User: The target is phosphatidylglycerol/phosphatidylinositol transfer protein DDB_G0282179 isoform X2, from Vigna radiata var. radiata.

Target sequence: MEILSSKFFFFSTLCLLCAFTNAAEIRYCDENADYEVSVKGVEISPDPPVRGQPVTMSIDANTVDKLSNAKLVIGVVISGAYIPIETHDLCEVTSCPVSGGDFVITYSPVLFQIYPPARYTVQMKLLDGNNQLTCFEFDFTLALTWVV

Starting antibody Fv, numbered sequentially along each chain: VH: EVQLQESGPSLVKPSQTLSLTCSVTGDSVSSSDWSWIRKFPGNKLEYMGYIFPNGYTVYHPSLKSRISITRDTSKNQYYLQLNSVTTEDTATYYCASLDSDVWGAGTTVTVSS VL: DIVLTQSPATLSVTPGDSVSLSCRASQSVLEFLHWYQQKSHESPRLLIKYASVLASGIPSRFSGSGSGTDFTLSINSVETEDFGMYFCQQFDQGEATFGGGTKLEIK

Predicted starting complex, target first:
Amino acid sequence: MEILSSKFFFFSTLCLLCAFTNAAEIRYCDENADYEVSVKGVEISPDPPVRGQPVTMSIDANTVDKLSNAKLVIGVVISGAYIPIETHDLCEVTSCPVSGGDFVITYSPVLFQIYPPARYTVQMKLLDGNNQLTCFEFDFTLALTWVV
Amino acid sequence: EVQLQESGPSLVKPSQTLSLTCSVTGDSVSSSDWSWIRKFPGNKLEYMGYIFPNGYTVYHPSLKSRISITRDTSKNQYYLQLNSVTTEDTATYYCASLDSDVWGAGTTVTVSS
Amino acid sequence: DIVLTQSPATLSVTPGDSVSLSCRASQSVLEFLHWYQQKSHESPRLLIKYASVLASGIPSRFSGSGSGTDFTLSINSVETEDFGMYFCQQFDQGEATFGGGTKLEIK
């Protein structure tokens, strides 16, 4: 029983606990689609986010192919209707060029901070021209400042 | 302090379009969320819809084929347009903030031939 | 779509009684439920926000409780100015709907 095995097990367990405490559960817009970009999870900080205070979303993703010109489109789904809110060049929200493999998108909403406290369904799309590289959703609960 | 005031016709004929104006003072119409709510005879309330600061709208599903909420930032006003009205659209119409802590006085609209 | 069911439809009481009004949601709305009062010939007035938070300027005899699907508005020692209509309203997932209302009237 090597010290390396104990350190590896402890590190893996600690990382999983951190992911579970802060990660939002994601759903693909089409579970049967063969998306070029896969999403492993979304971390929201602070959790819960508070109206009128800064919030950051970290998206852990993987791409088969190199990305350089994609756009991140963020919106909400209300009563089945998609309402786009913000659009960003991918290179504004991650380090570019994105080589094949794992990468992280860091997104800080601007317009969500004026929305009323509620639970929202956030939908994110990654687009390269007409090619939809991924589309996924997660729940986002915006709390009042006094709740925590 | 935010104040809201409804204006428009008190009588509209069936099949016509109902158009109402809400005048906003004490806040910018483009920096907050604004709604239209109506009260029917019999004391039932309906949340008709609202407009976000970016101009996107959310409507009650039963109304989405005939409702429009718009705004004019230069006049600091937002508007309700309800097409193809029937007598069942007779109600008191309120403009309100989305969180519904500021309300206009309401305007009663009768739909009658 | 989320349906809010208020009960009773009418509640007849004497001033000084303590009362509870019920609102039940067809699915969980967490704490995103609000209570309004509307007296005759007046606009609605926010009483309770987010299930349990007293709105500014509202007397402490009003209180709210509940989460998820079952919510209660309580009035401790009803006063004569409290008679009128009471509505619950939810705003979860960007949807806004009202309950059918409870009329609080003098016995």

Advisor: All structures and binding changes discussed here are computational predictions, not experimental observations.

User: What does heavy-chain F52N/light-chain G94I do?

Advisor: Predicted binding is much weaker than for the starting design, our reference. Heavy-chain F52 rests against target I78 and Y115, while light-chain G94 grazes target I78, R119 and Y120. The candidate cannot be placed reliably, so lost aromatic packing and crowding by isoleucine both remain possible causes.

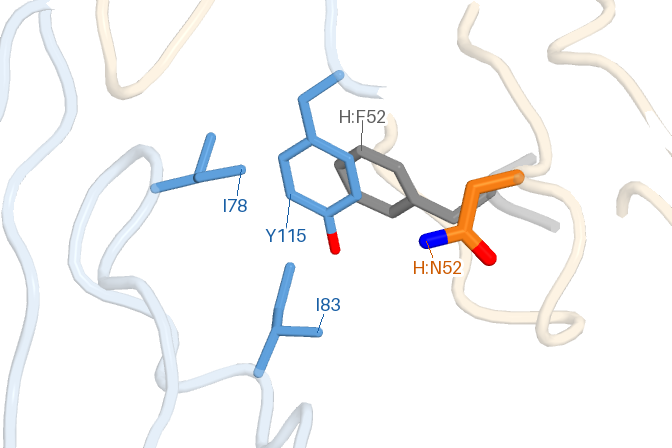
Heavy-chain F52N is overlaid on the reference pose, with the old side chain gray, the new one orange, and target I78, I83 and Y115 blue. These views use one predicted model apiece and draw its polar contacts as dashes; some don't hold up in repeat predictions, and the text doesn't count them.

User: What about light-chain F32L?

Advisor: It is expected to hurt greatly. The phenylalanine covers target P117, A118, R119 and T141, and no dependable pose emerges with leucine. Since both are hydrophobic, the ring's broad, flat shape probably matters.

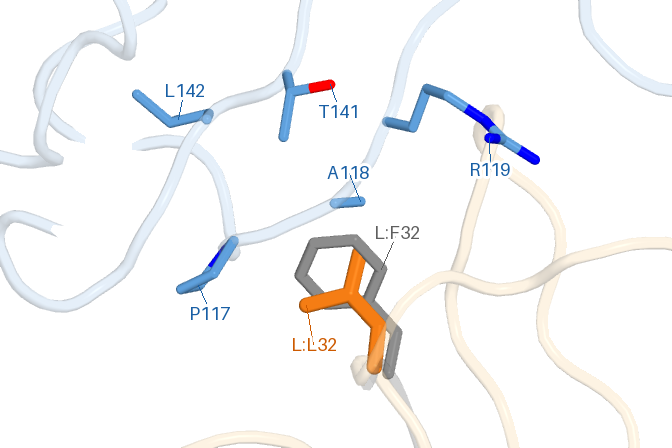
Light-chain F32L is shown beside target P117, A118, R119 and T141.

User: And heavy-chain Y50V/light-chain D92G?

Advisor: Predicted binding is far weaker, and the pose is uncertain. Heavy-chain Y50 only brushes target I78, whereas light-chain D92 forms a salt bridge with target R119 and hydrogen-bonds to its backbone. Losing the aspartate seems the likelier cause, though this candidate does not separate the mutations.

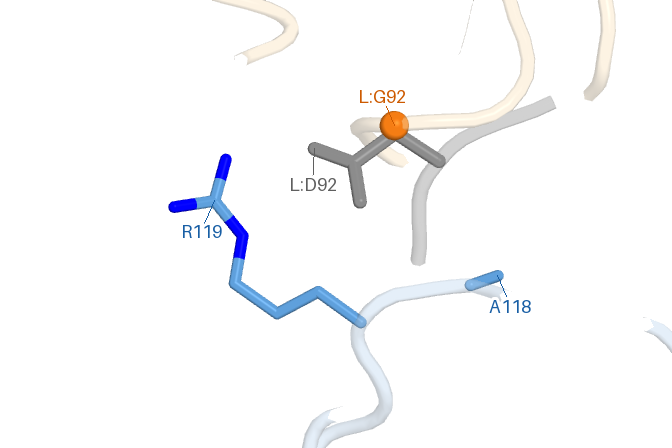
Light-chain D92G is overlaid on the reference pose near target A118 and R119.

User: How does light-chain L30G/F91T fare?

Advisor: This pair is expected to hurt badly. In the reference, light-chain L30 leans on target R119, and light-chain F91 on target P116 and A118. Both mutations remove nonpolar surface, which may be why no convincing complex is modelled.

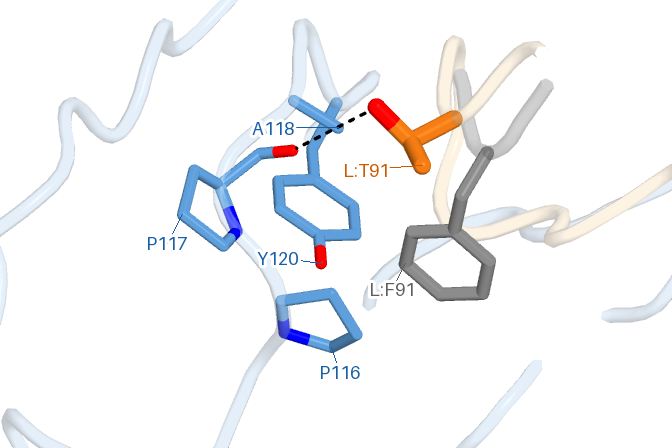
Light-chain F91T appears with target P116, P117, A118 and Y120.

User: What happens with heavy-chain N54H/L98I?

Advisor: Predicted binding is stronger, and this candidate becomes the reference. Heavy-chain N54, in CDR-H2, hardly reaches target L111 and Y115, but histidine, a ring with polar nitrogens, both lies against Y115 and hydrogen-bonds to it. Heavy-chain I98 keeps leucine's contact with target P116. The new contacts point toward histidine, although either mutation could contribute.

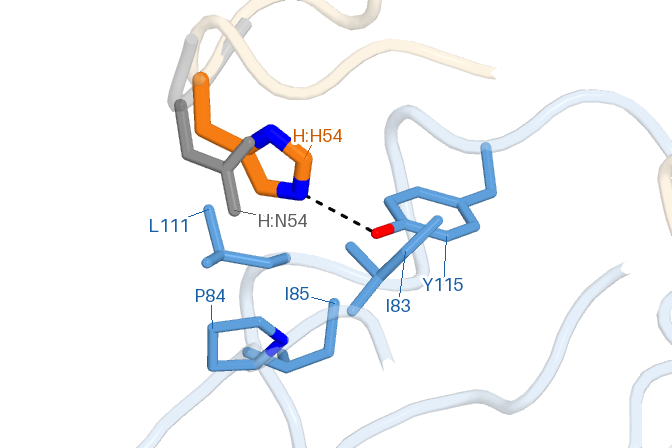
Heavy-chain N54H is shown among target I83, P84, I85, L111 and Y115.

User: What does light-chain Y50F/F91H do from there?

Advisor: It makes predicted binding much weaker. Light-chain F50 still meets target P117 and L144, but light-chain H91 keeps target P116 while losing A118. Heavy-chain I98 also loses its packing against target P116, as does light-chain E95 against target S79. A polar ring may suit this nonpolar patch poorly, though the missing tyrosine hydroxyl could also matter.

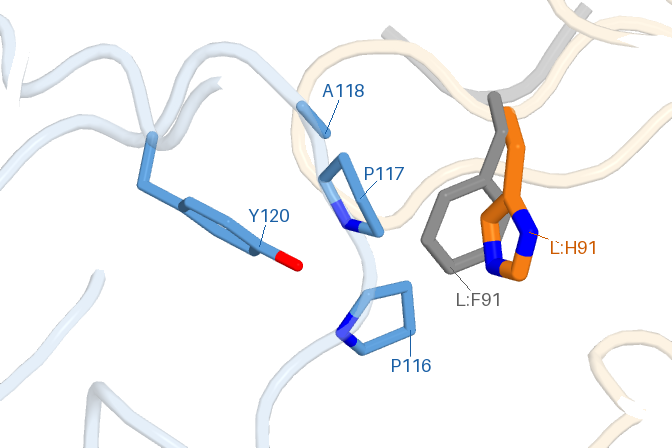
Light-chain F91H is drawn beside target P116, P117, A118 and Y120.

User: And heavy-chain F52W/light-chain F32A?

Advisor: Together they are expected to hurt severely. No reliable pose results. Alanine removes the light-chain ring over target P117, A118, R119 and T141, which even leucine fails to replace. That could mask whatever tryptophan does near target I78, Y115 and P116.

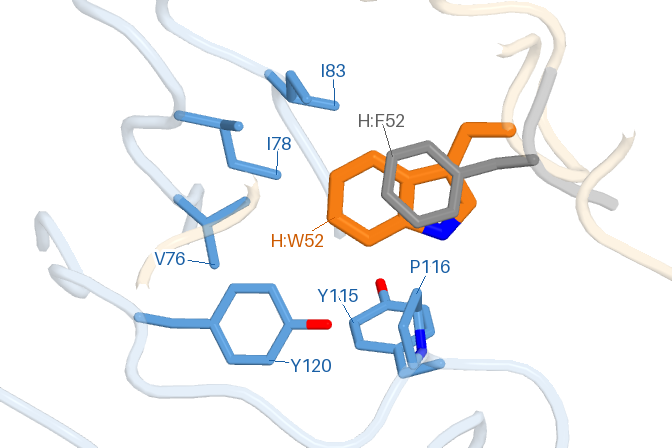
Heavy-chain F52W appears with target V76, I78, I83, Y115 and P116.

User: What about light-chain L30V alone?

Advisor: Predicted binding is weaker. Valine touches target R119 as leucine does, but light-chain E95 loses its hydrogen bond and packing with target S79. The shorter side chain, branched near the backbone, may shift how the light chain sits.

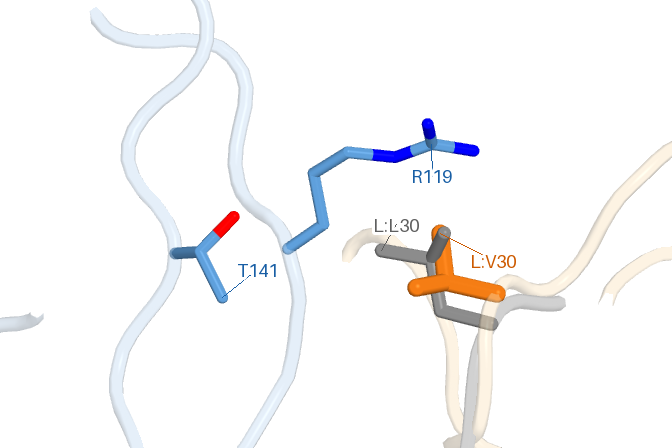
Light-chain L30V is shown near target R119 and T141.

User: And light-chain L30I?

Advisor: It is also expected to hurt. Contact with target R119 remains, while light-chain E95 again loses packing against target S79. Isoleucine matches leucine's size but branches like valine, suggesting a shape effect that the contacts do not fully explain.

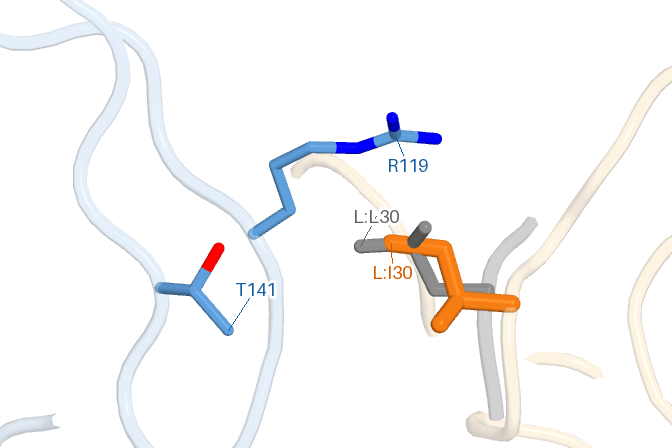
Light-chain L30I is drawn with target R119 and T141.

User: How does heavy-chain I98V/light-chain F91G compare?

Advisor: Predicted binding is far weaker. Heavy-chain I98 and light-chain F91 both press on target P116, and the phenylalanine also reaches target A118. Shrinking both plausibly leaves a gap, but there is no trustworthy pose to confirm it.

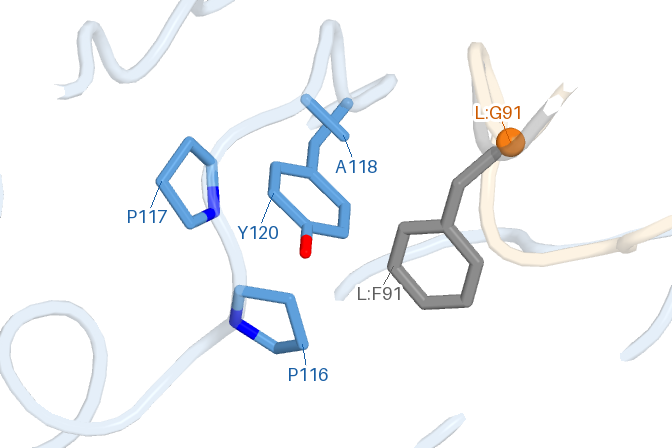
Light-chain F91G is overlaid on the reference pose by target P116, P117, A118 and Y120.

User: What does light-chain L30Q/F91I do?

Advisor: It is expected to hurt a great deal. Glutamine preserves the contact with target R119, but isoleucine merely skims target P117 and A118, where phenylalanine sits firmly on P116 and A118. Heavy-chain D33 also loses packing with target P116. The missing ring is a plausible cause, though not an isolated one.

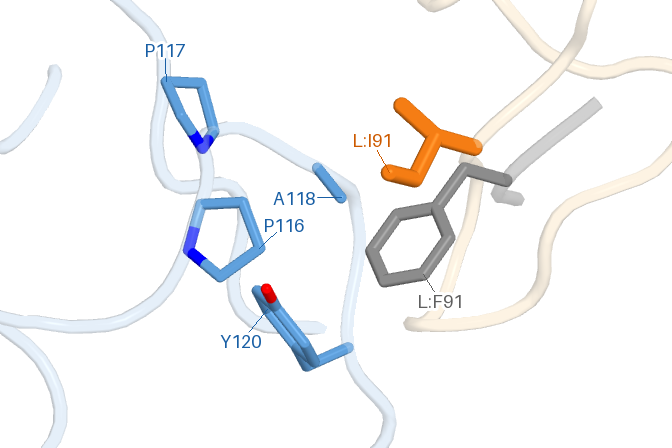
Light-chain F91I appears beside target P116, P117, A118 and Y120.

User: What about light-chain L30E/Q93Y?

Advisor: This pair is expected to help, and both mutations join the reference. Light-chain E30 stays against target R119, and its negative charge adds a salt bridge. Light-chain Y93 retains glutamine's packing and backbone hydrogen bond with that arginine, while its larger side chain reaches target Y120 and D139 and hydrogen-bonds to the latter. These gains apparently outweigh lost packing between light-chain E95 and target S79, though each mutation's share is unknown.

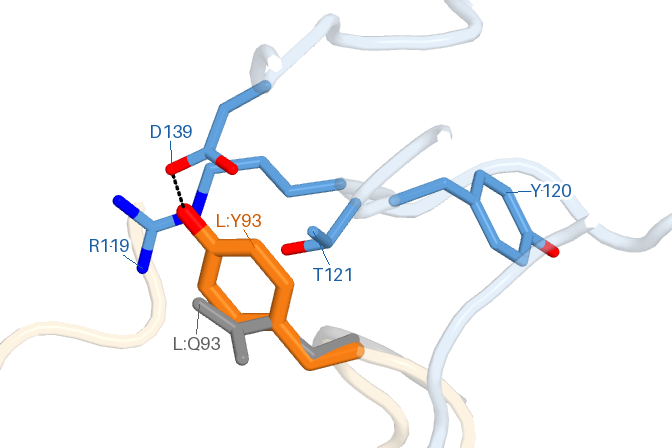
Light-chain Q93Y is shown with target R119, Y120, T121 and D139.

User: And light-chain Y50A/G94V?

Advisor: Predicted binding is much weaker, with no dependable placement. Alanine strips away the ring lying on target P117 and L144, and valine adds bulk where glycine just grazes target I78 and R119. Either could be responsible.

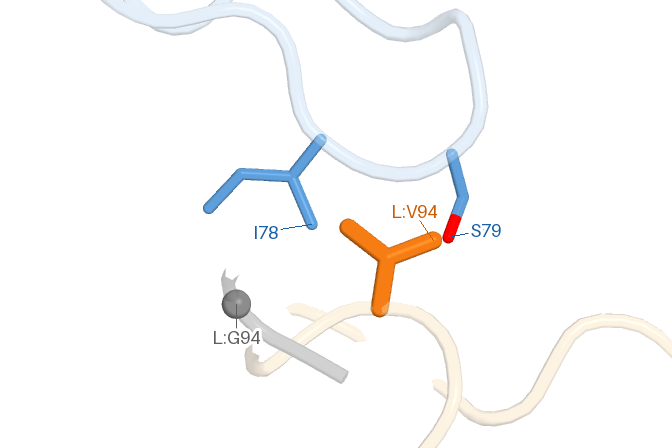
Light-chain G94V is overlaid on the reference pose near target I78 and S79.

User: How does heavy-chain F52M/light-chain D92Y fare?

Advisor: This candidate has weaker predicted binding. Methionine keeps target Y115 but trades I78 for I83. Tyrosine touches target R119 and makes a backbone hydrogen bond with it, yet cannot replace aspartate's salt bridge. Light-chain S28 loses its hydrogen bond to that arginine, light-chain E30 its packing there, and light-chain Y93 its contact with target Y120. A loosened network around the arginine may contribute, as may the methionine.

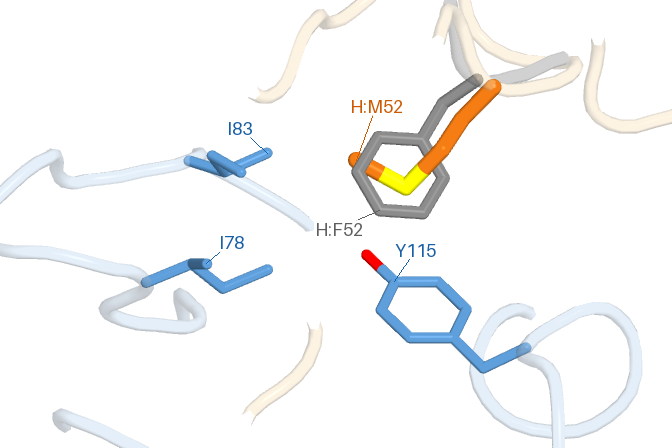
Heavy-chain F52M is drawn beside target I78, I83 and Y115.

User: What does light-chain G94L do alone?

Advisor: It is expected to hurt greatly. Leucine gains packing against target I78 and Y120, and light-chain E95 gains contacts with target S79. However, heavy-chain I98 comes off target P116, and light-chain F91 off target A118. Extra bulk here may displace more valuable contacts, which also fits the candidates carrying isoleucine or valine.

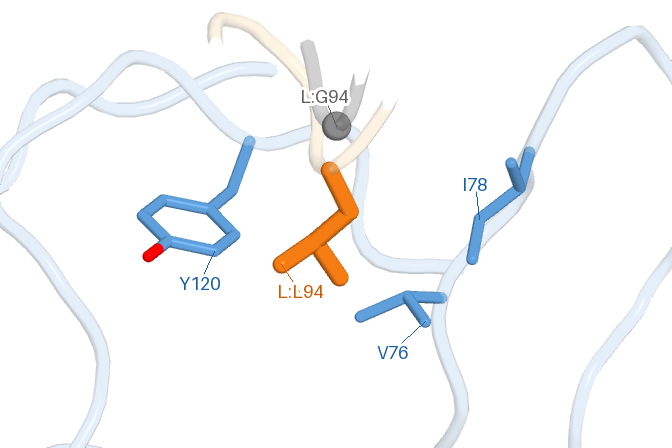
Light-chain G94L appears with target V76, I78 and Y120.

User: And heavy-chain D33F?

Advisor: Predicted binding is stronger, so the reference takes on this mutation. The CDR-H1 aspartate scarcely meets target I114 and P116, whereas phenylalanine settles against target I114 and Y115. Heavy-chain F52 also gains target V76 and I83, and heavy-chain H54 hydrogen-bonds to the backbone of target P84. A ring probably suits this hydrophobic surface better than a charge.

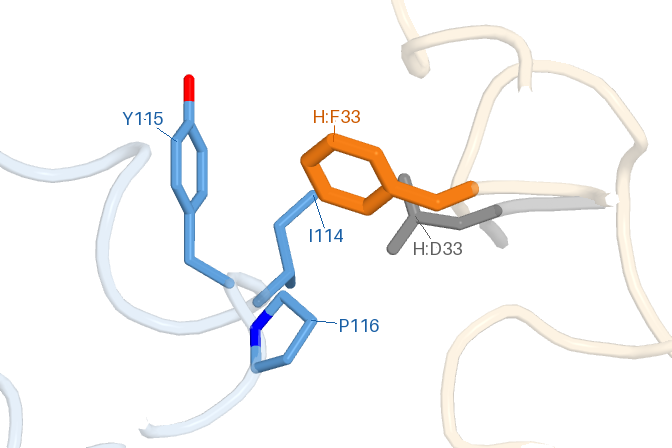
Heavy-chain D33F is shown beside target I114, Y115 and P116.

User: What about light-chain D92S?

Advisor: It is expected to hurt. Serine only brushes target A118 and R119, giving up the salt bridge and hydrogen bond to the arginine. Light-chain S28 loses its bond there too, and the heavy-chain contact with target V76 and bond to P84 disappear. New contacts from heavy-chain H54 to target L111 and light-chain E30 to target T141 apparently do not compensate. Like the glycine and tyrosine candidates, this suggests the negative charge matters.

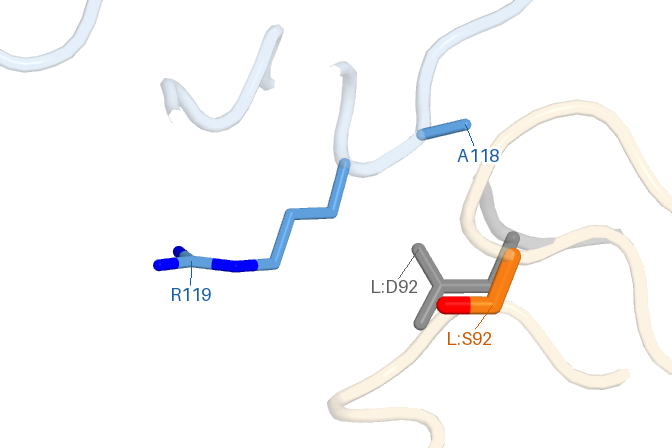
Light-chain D92S is drawn near target A118 and R119.

User: Which design is best overall?

Advisor: It combines heavy-chain D33F/N54H/L98I with light-chain L30E/Q93Y. Its predicted binding is much stronger than the starting design's, and its interface is modelled with confidence.

Final sequence: VH: EVQLQESGPSLVKPSQTLSLTCSVTGDSVSSSFWSWIRKFPGNKLEYMGYIFPHGYTVYHPSLKSRISITRDTSKNQYYLQLNSVTTEDTATYYCASIDSDVWGAGTTVTVSS VL: DIVLTQSPATLSVTPGDSVSLSCRASQSVEEFLHWYQQKSHESPRLLIKYASVLASGIPSRFSGSGSGTDFTLSINSVETEDFGMYFCQQFDYGEATFGGGTKLEIK

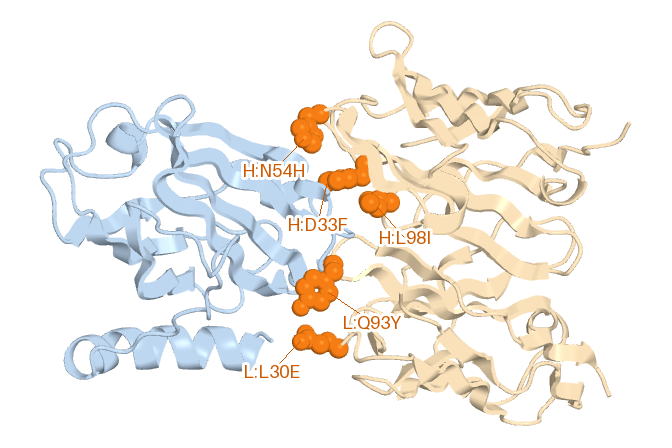
The final complex shows the target in pale blue and the binder in pale orange, with side chains that differ from the start as orange spheres.

User: What does this target want from a binder?

Advisor: The predictions favor acidic side chains around target R119, supplied by light-chain E30 and D92. Light-chain S28 and Y93 add hydrogen bonds there, with the tyrosine extending to target Y120 and D139.

Elsewhere they mainly favor rings on nonpolar surfaces. Light-chain F32, Y50 and F91, with heavy-chain I98, cover target P116 through A118. Heavy-chain F33 and F52 cover target I114, Y115 and the patch around I78 and I83, while heavy-chain H54 offers a hydrogen bond to the target backbone at P84.

In the light chain, they argue against losing the ring at 32, neutralizing 92, placing valine or isoleucine at 30, or enlarging G94, even when that adds contacts. They also favor keeping light-chain F91 and heavy-chain F52, though that evidence comes only from paired mutations.